The target was a PAAR domain-containing protein. Its site was built mostly from β-strands, with one exposed strand edge available for backbone pairing. The structures and binding effects described here were all predicted by computer, not measured in a laboratory.

Target sequence: MKVEYLLIGRGLDGKIKMDDYPKQKLLLGEVTVQAAGCGNNGTPLKTFEVDHIQHNGHVYAVAIGRSATGQEIIQFIESSGVKPIPDELL

Starting minibinder, 67 residues: GAEVTVKIDSLDSLRRFQDYIRRLARRLGLAREVEEAFARYGNDDDPETQYNVATPLMAYLFARLAQ

Here is the predicted structure of the unmutated complex.
Amino acid sequence: MKVEYLLIGRGLDGKIKMDDYPKQKLLLGEVTVQAAGCGNNGTPLKTFEVDHIQHNGHVYAVAIGRSATGQEIIQFIESSGVKPIPDELL
Amino acid sequence: GAEVTVKIDSLDSLRRFQDYIRRLARRLGLAREVEEAFARYGNDDDPETQYNVATPLMAYLFARLAQ
């Protein structure tokens, strides 16, 4: 079952990622390796800790990769248009 | 082709990446060396640490494969 996760931090403030629910962490990383034996050509792995944020009678999945205040998180929930976690999954 | 890209978007995909490395190591006769690296450096329950151990092992194994 997929839900929307609001991303905060790691250059992805306000972005939304569809992913399976529940997850305690979200990861974003990519490794590219060439046959000629080039070293690591990947991006650093970006990790996000998922929190449940209650707002206006709904619960939102928020993936946090930097410090953020509750006020900042609520502002991103409102501005991003992220959908709440469906009640049947809670 | 001459290039492989692996996307890591979950703990499951990270595990599959490690498993791929193990399979490649077995093909090259390097299974013990790779398991020792995972045991010594990848014991942390931290995905970033696990990723940082796996990435250079993949590059090393691809270099060996090219020879």
């Amino acid at each position: 079952m997929k839900v929307e996760y609001l991303l905060i931090g790691r250059g992805l403030d306000g972005k939304i990622k569809m992913d399976d629910y529940p997850k305690q962490k979200l990861l974003l990383g990519e490794v590219t390796v060439q046959a000629a034996g080039c070293g690591n050509n990947g991006t650093p792995l970006k990790t996000f800790e998922v929190d449940h944020i209650q707002h206006n009678g709904h619960v939102y999945a928020v993936a946090i990769g930097r410090s953020a205040t509750g006020q900042e998180i609520i502002q991103f929930i409102e501005s991003s248009g992220v959908k709440p976690i469906p009640d049947e999954l809670l | 082709g001459a290039e492989v890209t692996v996307k890591i978007d979950s703990l499951d995909s990270l595990r599959r990446f490690q498993d791929y490395i193990r399979r490649l190591a077995r093909r090259l006769g390097l299974a013990r060396e790779v398991e020792e690296a995972f045991a010594r450096y990848g014991n942390d329950d931290d995905p970033e640490t696990q990723y940082n151990v796996a990435t250079p092992l993949m590059a090393y194994l691809f270099a060996r494969l090219a020879q």

The binder's first strand paired with the target's backbone from Gly29 to Ala35, while its third helix lay across target Val31, Val33 and Leu45. Each candidate was made from the working design, the best so far, and compared with it. Swaps always refer to the binder.

The first candidate combined V6F, D44P, Y51F and M58L. Val6 had paired with target Val31, Met58 had rested on target Val33, and Asp44 had no lasting partner. Tyr51 had packed against target Val31, Pro44 and Leu45 and hydrogen-bonded to the backbone of target Glu30 and Thr43. With these swaps, predicted binding was essentially untouched, so the starting design stayed. Phe51 kept the packing without the hydrogen bonds, suggesting that the ring mattered more than the hydroxyl.

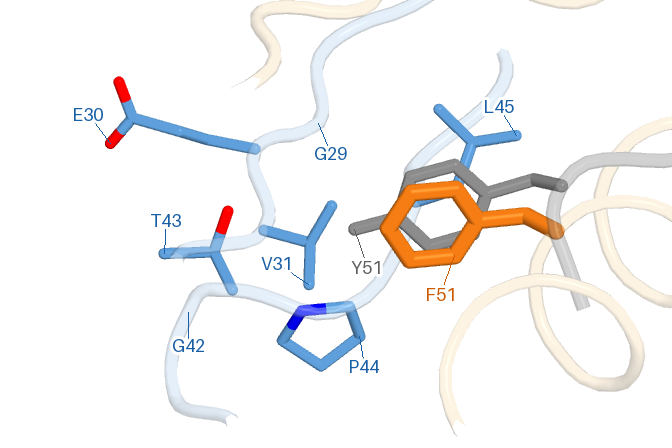
Y51F near target Val31, Pro44 and Leu45, with the old side chain gray, the new one orange and target residues blue. Only one of the repeated predictions is pictured each time, with dashes for its possible hydrogen bonds; the text goes by what most predictions agree on, which may be fewer bonds.

Next came A2L, I8A, L11D and Y51F. Ala2 and Ile8 had paired with target Ala35 and Gly29, Ile8 also packing on target Leu45, and Leu11 had grazed target Leu27. In a word, the prediction was worse. No reliable complex emerged; shrinking Ile8 may have left a hydrophobic gap.

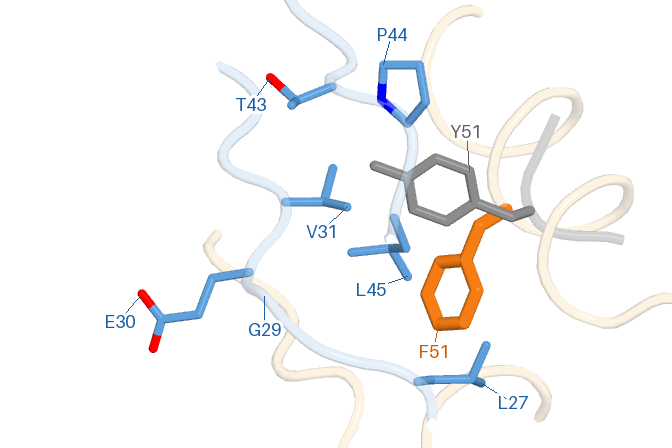
Y51F near target Glu30, Val31 and Leu45.

T5Y was then paired with Y51F. Thr5 had lain against target Glu30 and hydrogen-bonded to target Thr32. This variant showed poorer predicted binding, and its placement was uncertain. Since Y51F had been tolerated once, the likelier culprit was a bulky tyrosine replacing a small, strand-favoring threonine.

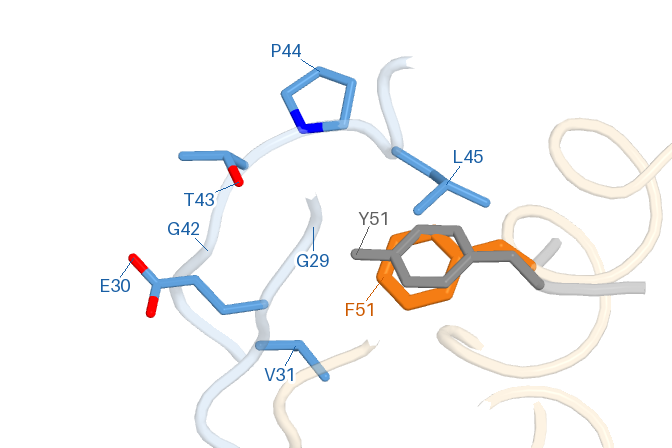
Y51F near target Val31, Thr43 and Pro44.

E3Q, Y51D and F62L followed. Glu3 had touched target Thr32 and Gln34, while Phe62 had covered target Val33 and Ala35. The set weakened predicted affinity and left the binder's position unresolved. Aspartate in place of the Tyr51 ring plausibly put a charge against nonpolar surface.

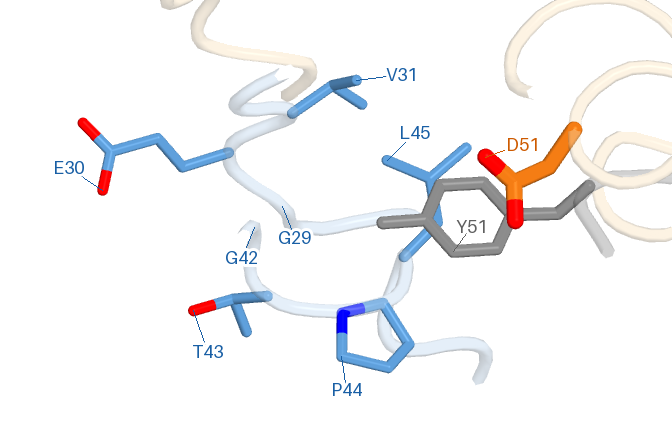
Y51D near target Val31, Pro44 and Leu45.

Another candidate carried V6F, K7R and R64V. Val6 belonged to the paired strand, Lys7 had leaned on target Glu30, and Arg64 had no regular contact. These swaps would probably have left binding as it was, and they were not kept. Phe6 preserved the backbone bond to target Val31, while Arg7 only brushed target Gly29.

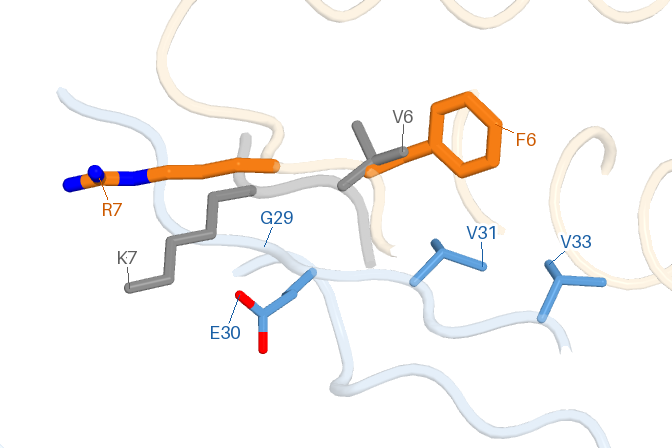
V6F and K7R near target Gly29, Glu30 and Val31.

E48Y and A59N changed the third helix. Glu48 had formed a salt bridge with target Arg10, hydrogen-bonded to target Thr47 and packed on target Leu45. Ala59 had sat against target Gly39. The computed verdict was worse, with no dependable arrangement. Tyrosine could not replace the acid's charge, a likely cost.

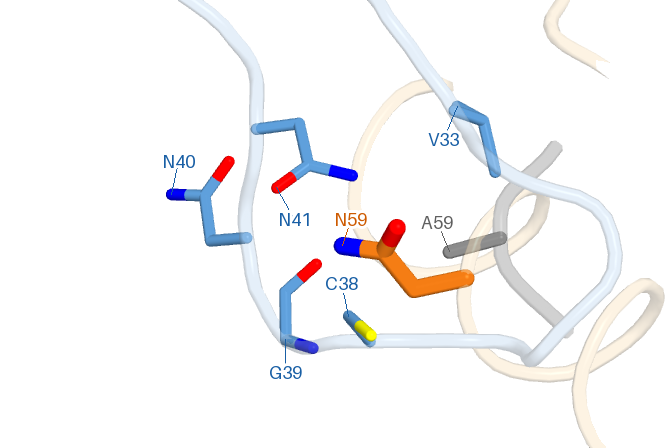
A59N near target Gly39 and Asn40.

L14F, Y51N and A66K came next. Leu14 had no persistent contact, Tyr51 had covered the target's Val31 patch, and Ala66 had skimmed target Ala35. Modelled binding was poorer and the docking unclear. Asparagine was probably too small and polar to stand in for the ring.

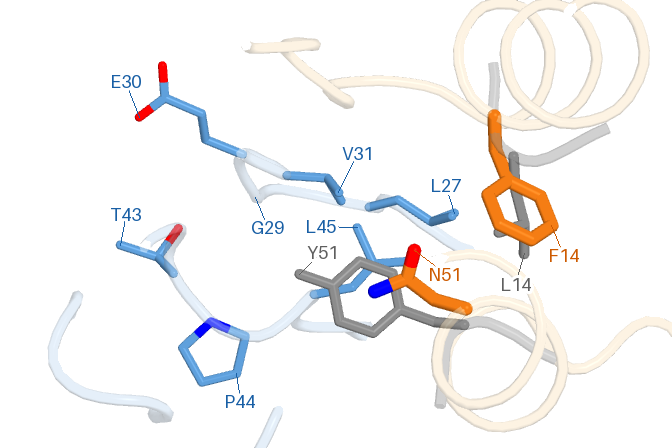
Y51N and L14F near target Leu27, Val31 and Leu45.

K7R, L11D and A59T altered the residues beside target Glu30, Leu27 and Gly39, respectively. Together they improved predicted affinity, and this became the working design. Arg7 formed a salt bridge with target Glu30, Thr59 kept its packing and hydrogen-bonded to target Asn40, and Asp11 lightly touched target Lys25 and Leu27. Binder Ala63 and Ala66 also settled against target Gly37 and Ala36. Better polar pairing plausibly helped, but K7R had made no salt bridge earlier, and no single swap could take the credit.

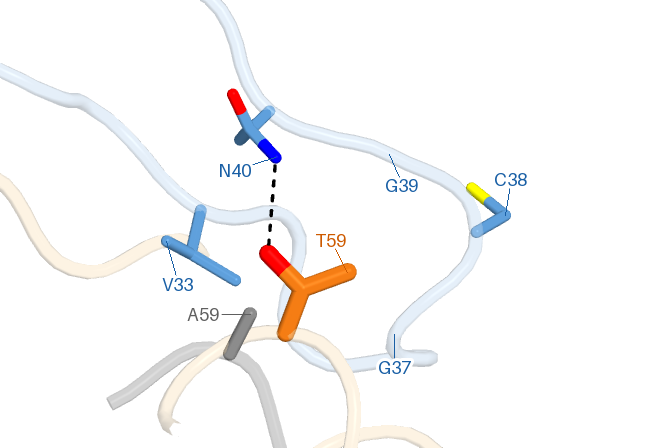
A59T near target Gly39 and Asn40.

D11N, F17E and E48L were then tried. Asp11 had been near target Lys25, Phe17 had packed on target Val31, and Glu48 had paired with target Arg10. Binding would probably have been severely compromised, and no trustworthy complex was found. The swaps put a charge at a nonpolar contact and removed one from a salt bridge, either of which could have been costly.

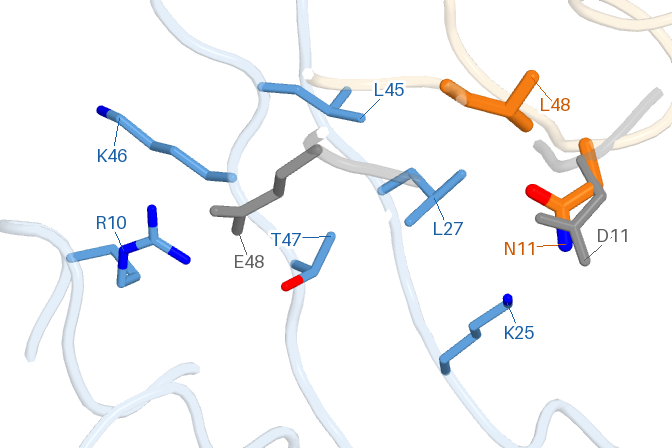
E48L and D11N near target Arg10, Lys25 and Thr47, with the variant overlaid on the earlier design's pose.

The next candidate joined V6F to P47M. Val6 had paired with target Val31, and Pro47 had rested on target Leu27. Summed up, the prediction was worse, with the binder's placement in doubt. Phe6 had been tolerated before, so suspicion fell on losing the compact, rigid proline.

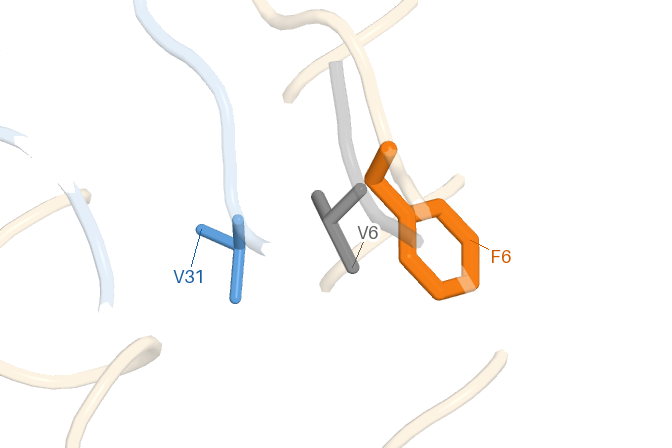
V6F beside target Val31.

E3D accompanied P47Q. Glu3 had by now gained a hydrogen bond to target Gln34, and Pro47 still met target Leu27. This variant showed far poorer predicted binding and no settled geometry. Aspartate is shorter and suits strands poorly, while glutamine brought a polar group toward a leucine; both may have contributed.

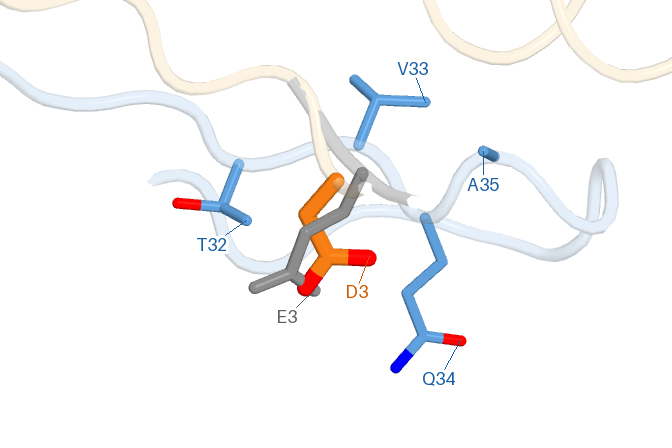
E3D near target Thr32 and Gln34.

E3T, T5Q, Y51I and M58K followed. Glu3 and Thr5 had hydrogen-bonded to target Gln34 and Thr32, while Tyr51 and Met58 had covered target Val31 and Val33. Predicted affinity fell sharply, and the interface could not be defined. Losing the ring and setting lysine against a valine were both plausible causes.

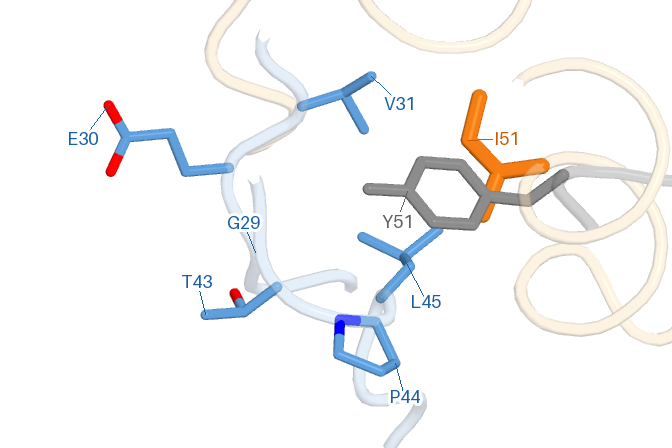
Y51I near target Val31, Pro44 and Leu45.

Then came R7K, P47D, T49V and F62R. Arg7 had bridged to target Glu30, Pro47 had met target Leu27, Thr49 had no stable partner, and Phe62 had covered target Val33 and Ala35. These swaps would probably have badly damaged binding, and the model gave no credible complex. Charges at positions 47 and 62 likely clashed with their nonpolar surroundings.

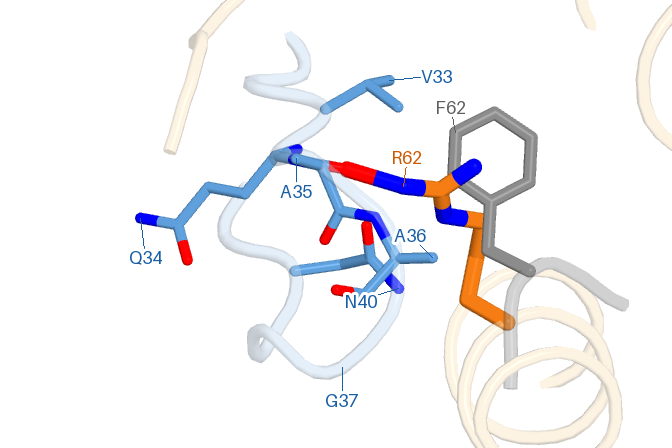
F62R near target Val33 and Ala35.

E3Q, V6F, F17M and Y51F were combined next. Glu3 had bonded to target Gln34, and Val6, Phe17 and Tyr51 had all contacted target Val31. In a word, the prediction was better, and this became the working design. Gln3 kept the hydrogen bond, Phe6 the backbone pairing, and Met17 and Phe51 the packing, though the hydroxyl's bonds were gone. Binder Pro47 and Glu48 gained contacts with target Thr47, while binder Ala63 left target Gly37. Subtle repacking may have helped, but the contacts did not single out a cause.

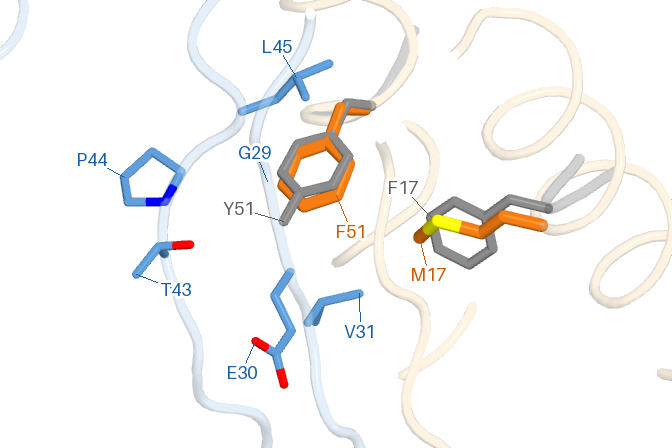
Y51F and F17M near target Val31, Pro44 and Leu45.

Q50T and M58L followed. Gln50 had no consistent contact, and Met58 had lain on target Val33. The variant showed better predicted binding and was carried forward. Leu58 held the same contact, and Thr50 found no steady partner. Binder Asp9 gained a backbone hydrogen bond to target Lys23, while binder Ala66 left target Ala36. Leucine's lower flexibility may have helped, although M58L had brought no evident gain in the first candidate.

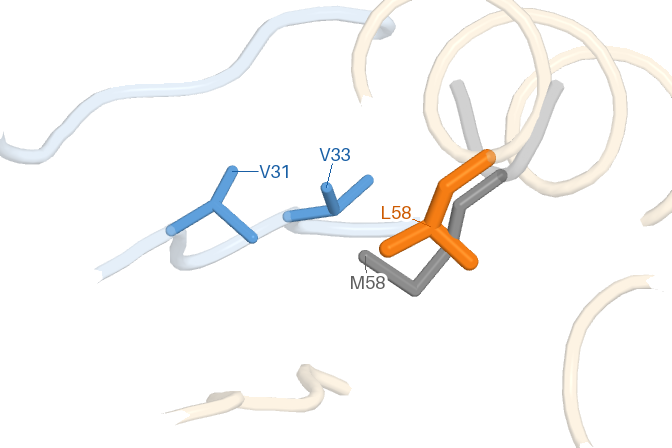
M58L near target Val31 and Val33.

R7Y, I8V and T55F came next. Arg7 had bridged to target Glu30, Ile8 had packed on target Leu45, and Thr55 had grazed target Val31 and Asn40. The set greatly weakened predicted affinity, leaving no convincing fit. Beyond the lost salt bridge and trimmed packing, Phe55 may have crowded the interface.

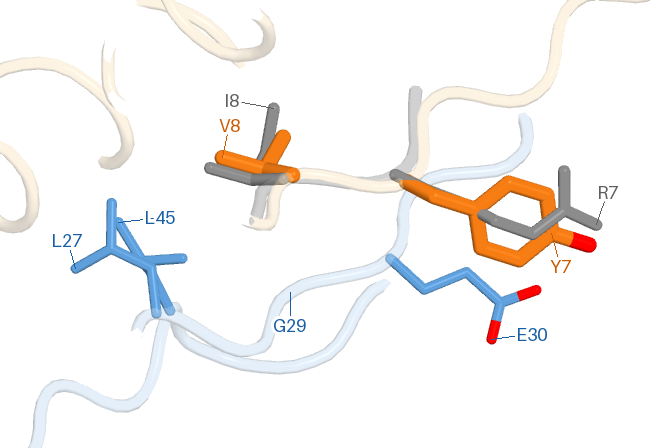
I8V and R7Y near target Glu30 and Leu45.

Another candidate carried A2G, L14F and F51I. Ala2 had paired with target Ala35, Leu14 had brushed target Leu45, and Phe51 had covered target Val31, Pro44 and Leu45. Binding would probably have been heavily compromised, and the docking was unreliable. Glycine may have loosened the strand, and isoleucine lacked the ring's broad face.

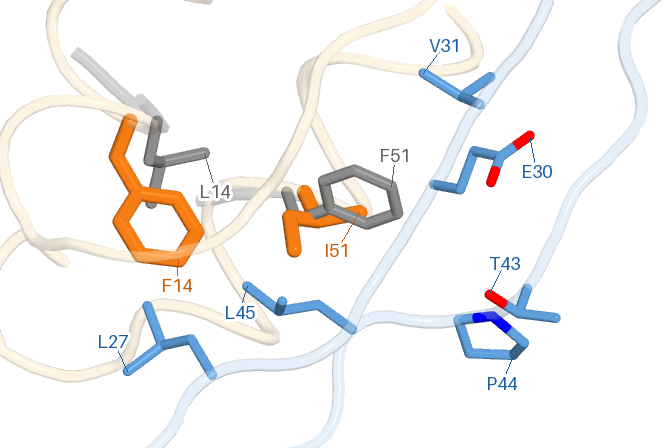
F51I and L14F near target Val31, Pro44 and Leu45, with the variant overlaid on the earlier design's pose.

S10R was paired with F51I. Ser10 had only skimmed target Leu27, whereas Phe51 had lain on the target's Val31 patch. The computed verdict was far worse, with no secure placement. Every candidate lacking an aromatic residue at 51 had lost ground, suggesting that hydrophobicity alone was insufficient, although none changed that position alone.

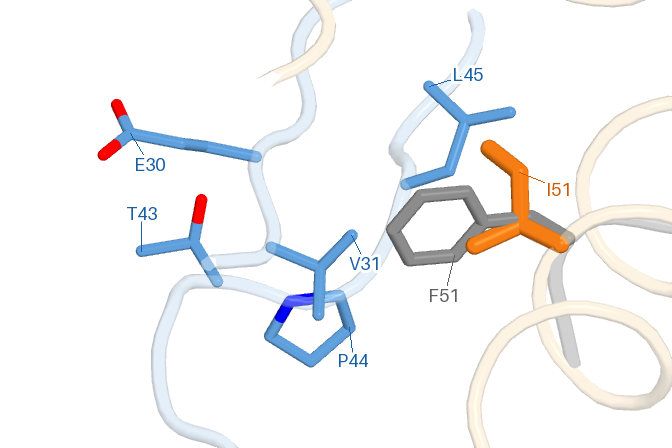
F51I near target Val31, Pro44 and Leu45, with the variant overlaid on the earlier design's pose.

Q3E and F6R changed the paired strand. Gln3 had hydrogen-bonded to target Gln34, and Phe6 had paired with target Val31. This variant showed far poorer predicted binding and no well-defined complex. Glutamate had served at position 3 before, so the likelier problem was arginine at a previously hydrophobic position.

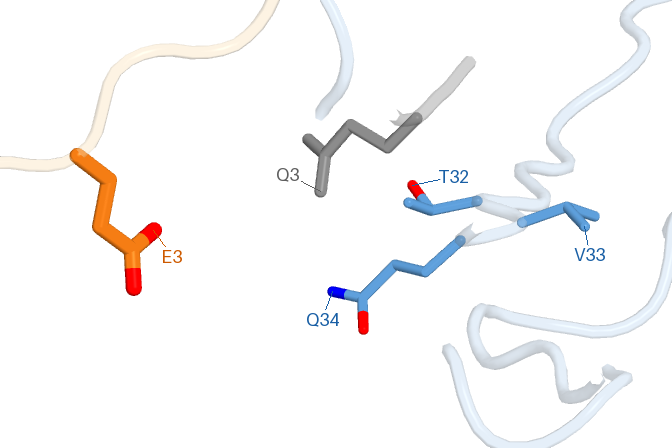
Q3E near target Thr32 and Gln34, with the variant overlaid on the earlier design's pose.

The best design overall therefore carried E3Q, V6F, K7R, L11D, F17M, Q50T, Y51F, M58L and A59T. It was predicted to bind far better than the start, with a confidently modelled interface that included a salt bridge from binder Asp11 to target Lys25.

Final sequence: GAQVTFRIDSDDSLRRMQDYIRRLARRLGLAREVEEAFARYGNDDDPETTFNVATPLLTYLFARLAQ

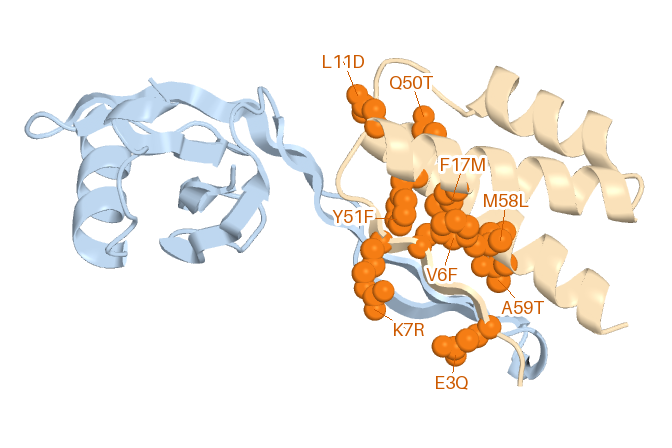
The final complex, with the target pale blue, the binder pale orange and side chains that differ from the start as orange spheres.

The predictions favored a binder strand paired with the target's edge through positions 2, 4, 6 and 8, with valine or phenylalanine at 6 and isoleucine at 8. They also favored nonpolar cover for the target's hydrophobic surface: an aromatic ring at 51 over Val31, Pro44 and Leu45, methionine or phenylalanine at 17 against Val31, Leu58 and Phe62 over Val33, and Pro47 against Leu27.

Around that core, the preferred polar matches were binder Glu48 with target Arg10 and Thr47, Arg7 with target Glu30, Asp11 with target Lys25, Gln3 with target Gln34, Thr5 with target Thr32, and Thr59 with target Asn40. Because swaps always came in groups, these assignments remained inferences. The changes to avoid, by these predictions, were charges at the nonpolar positions, loss of the ring at 51, and replacement of Pro47 or Glu48.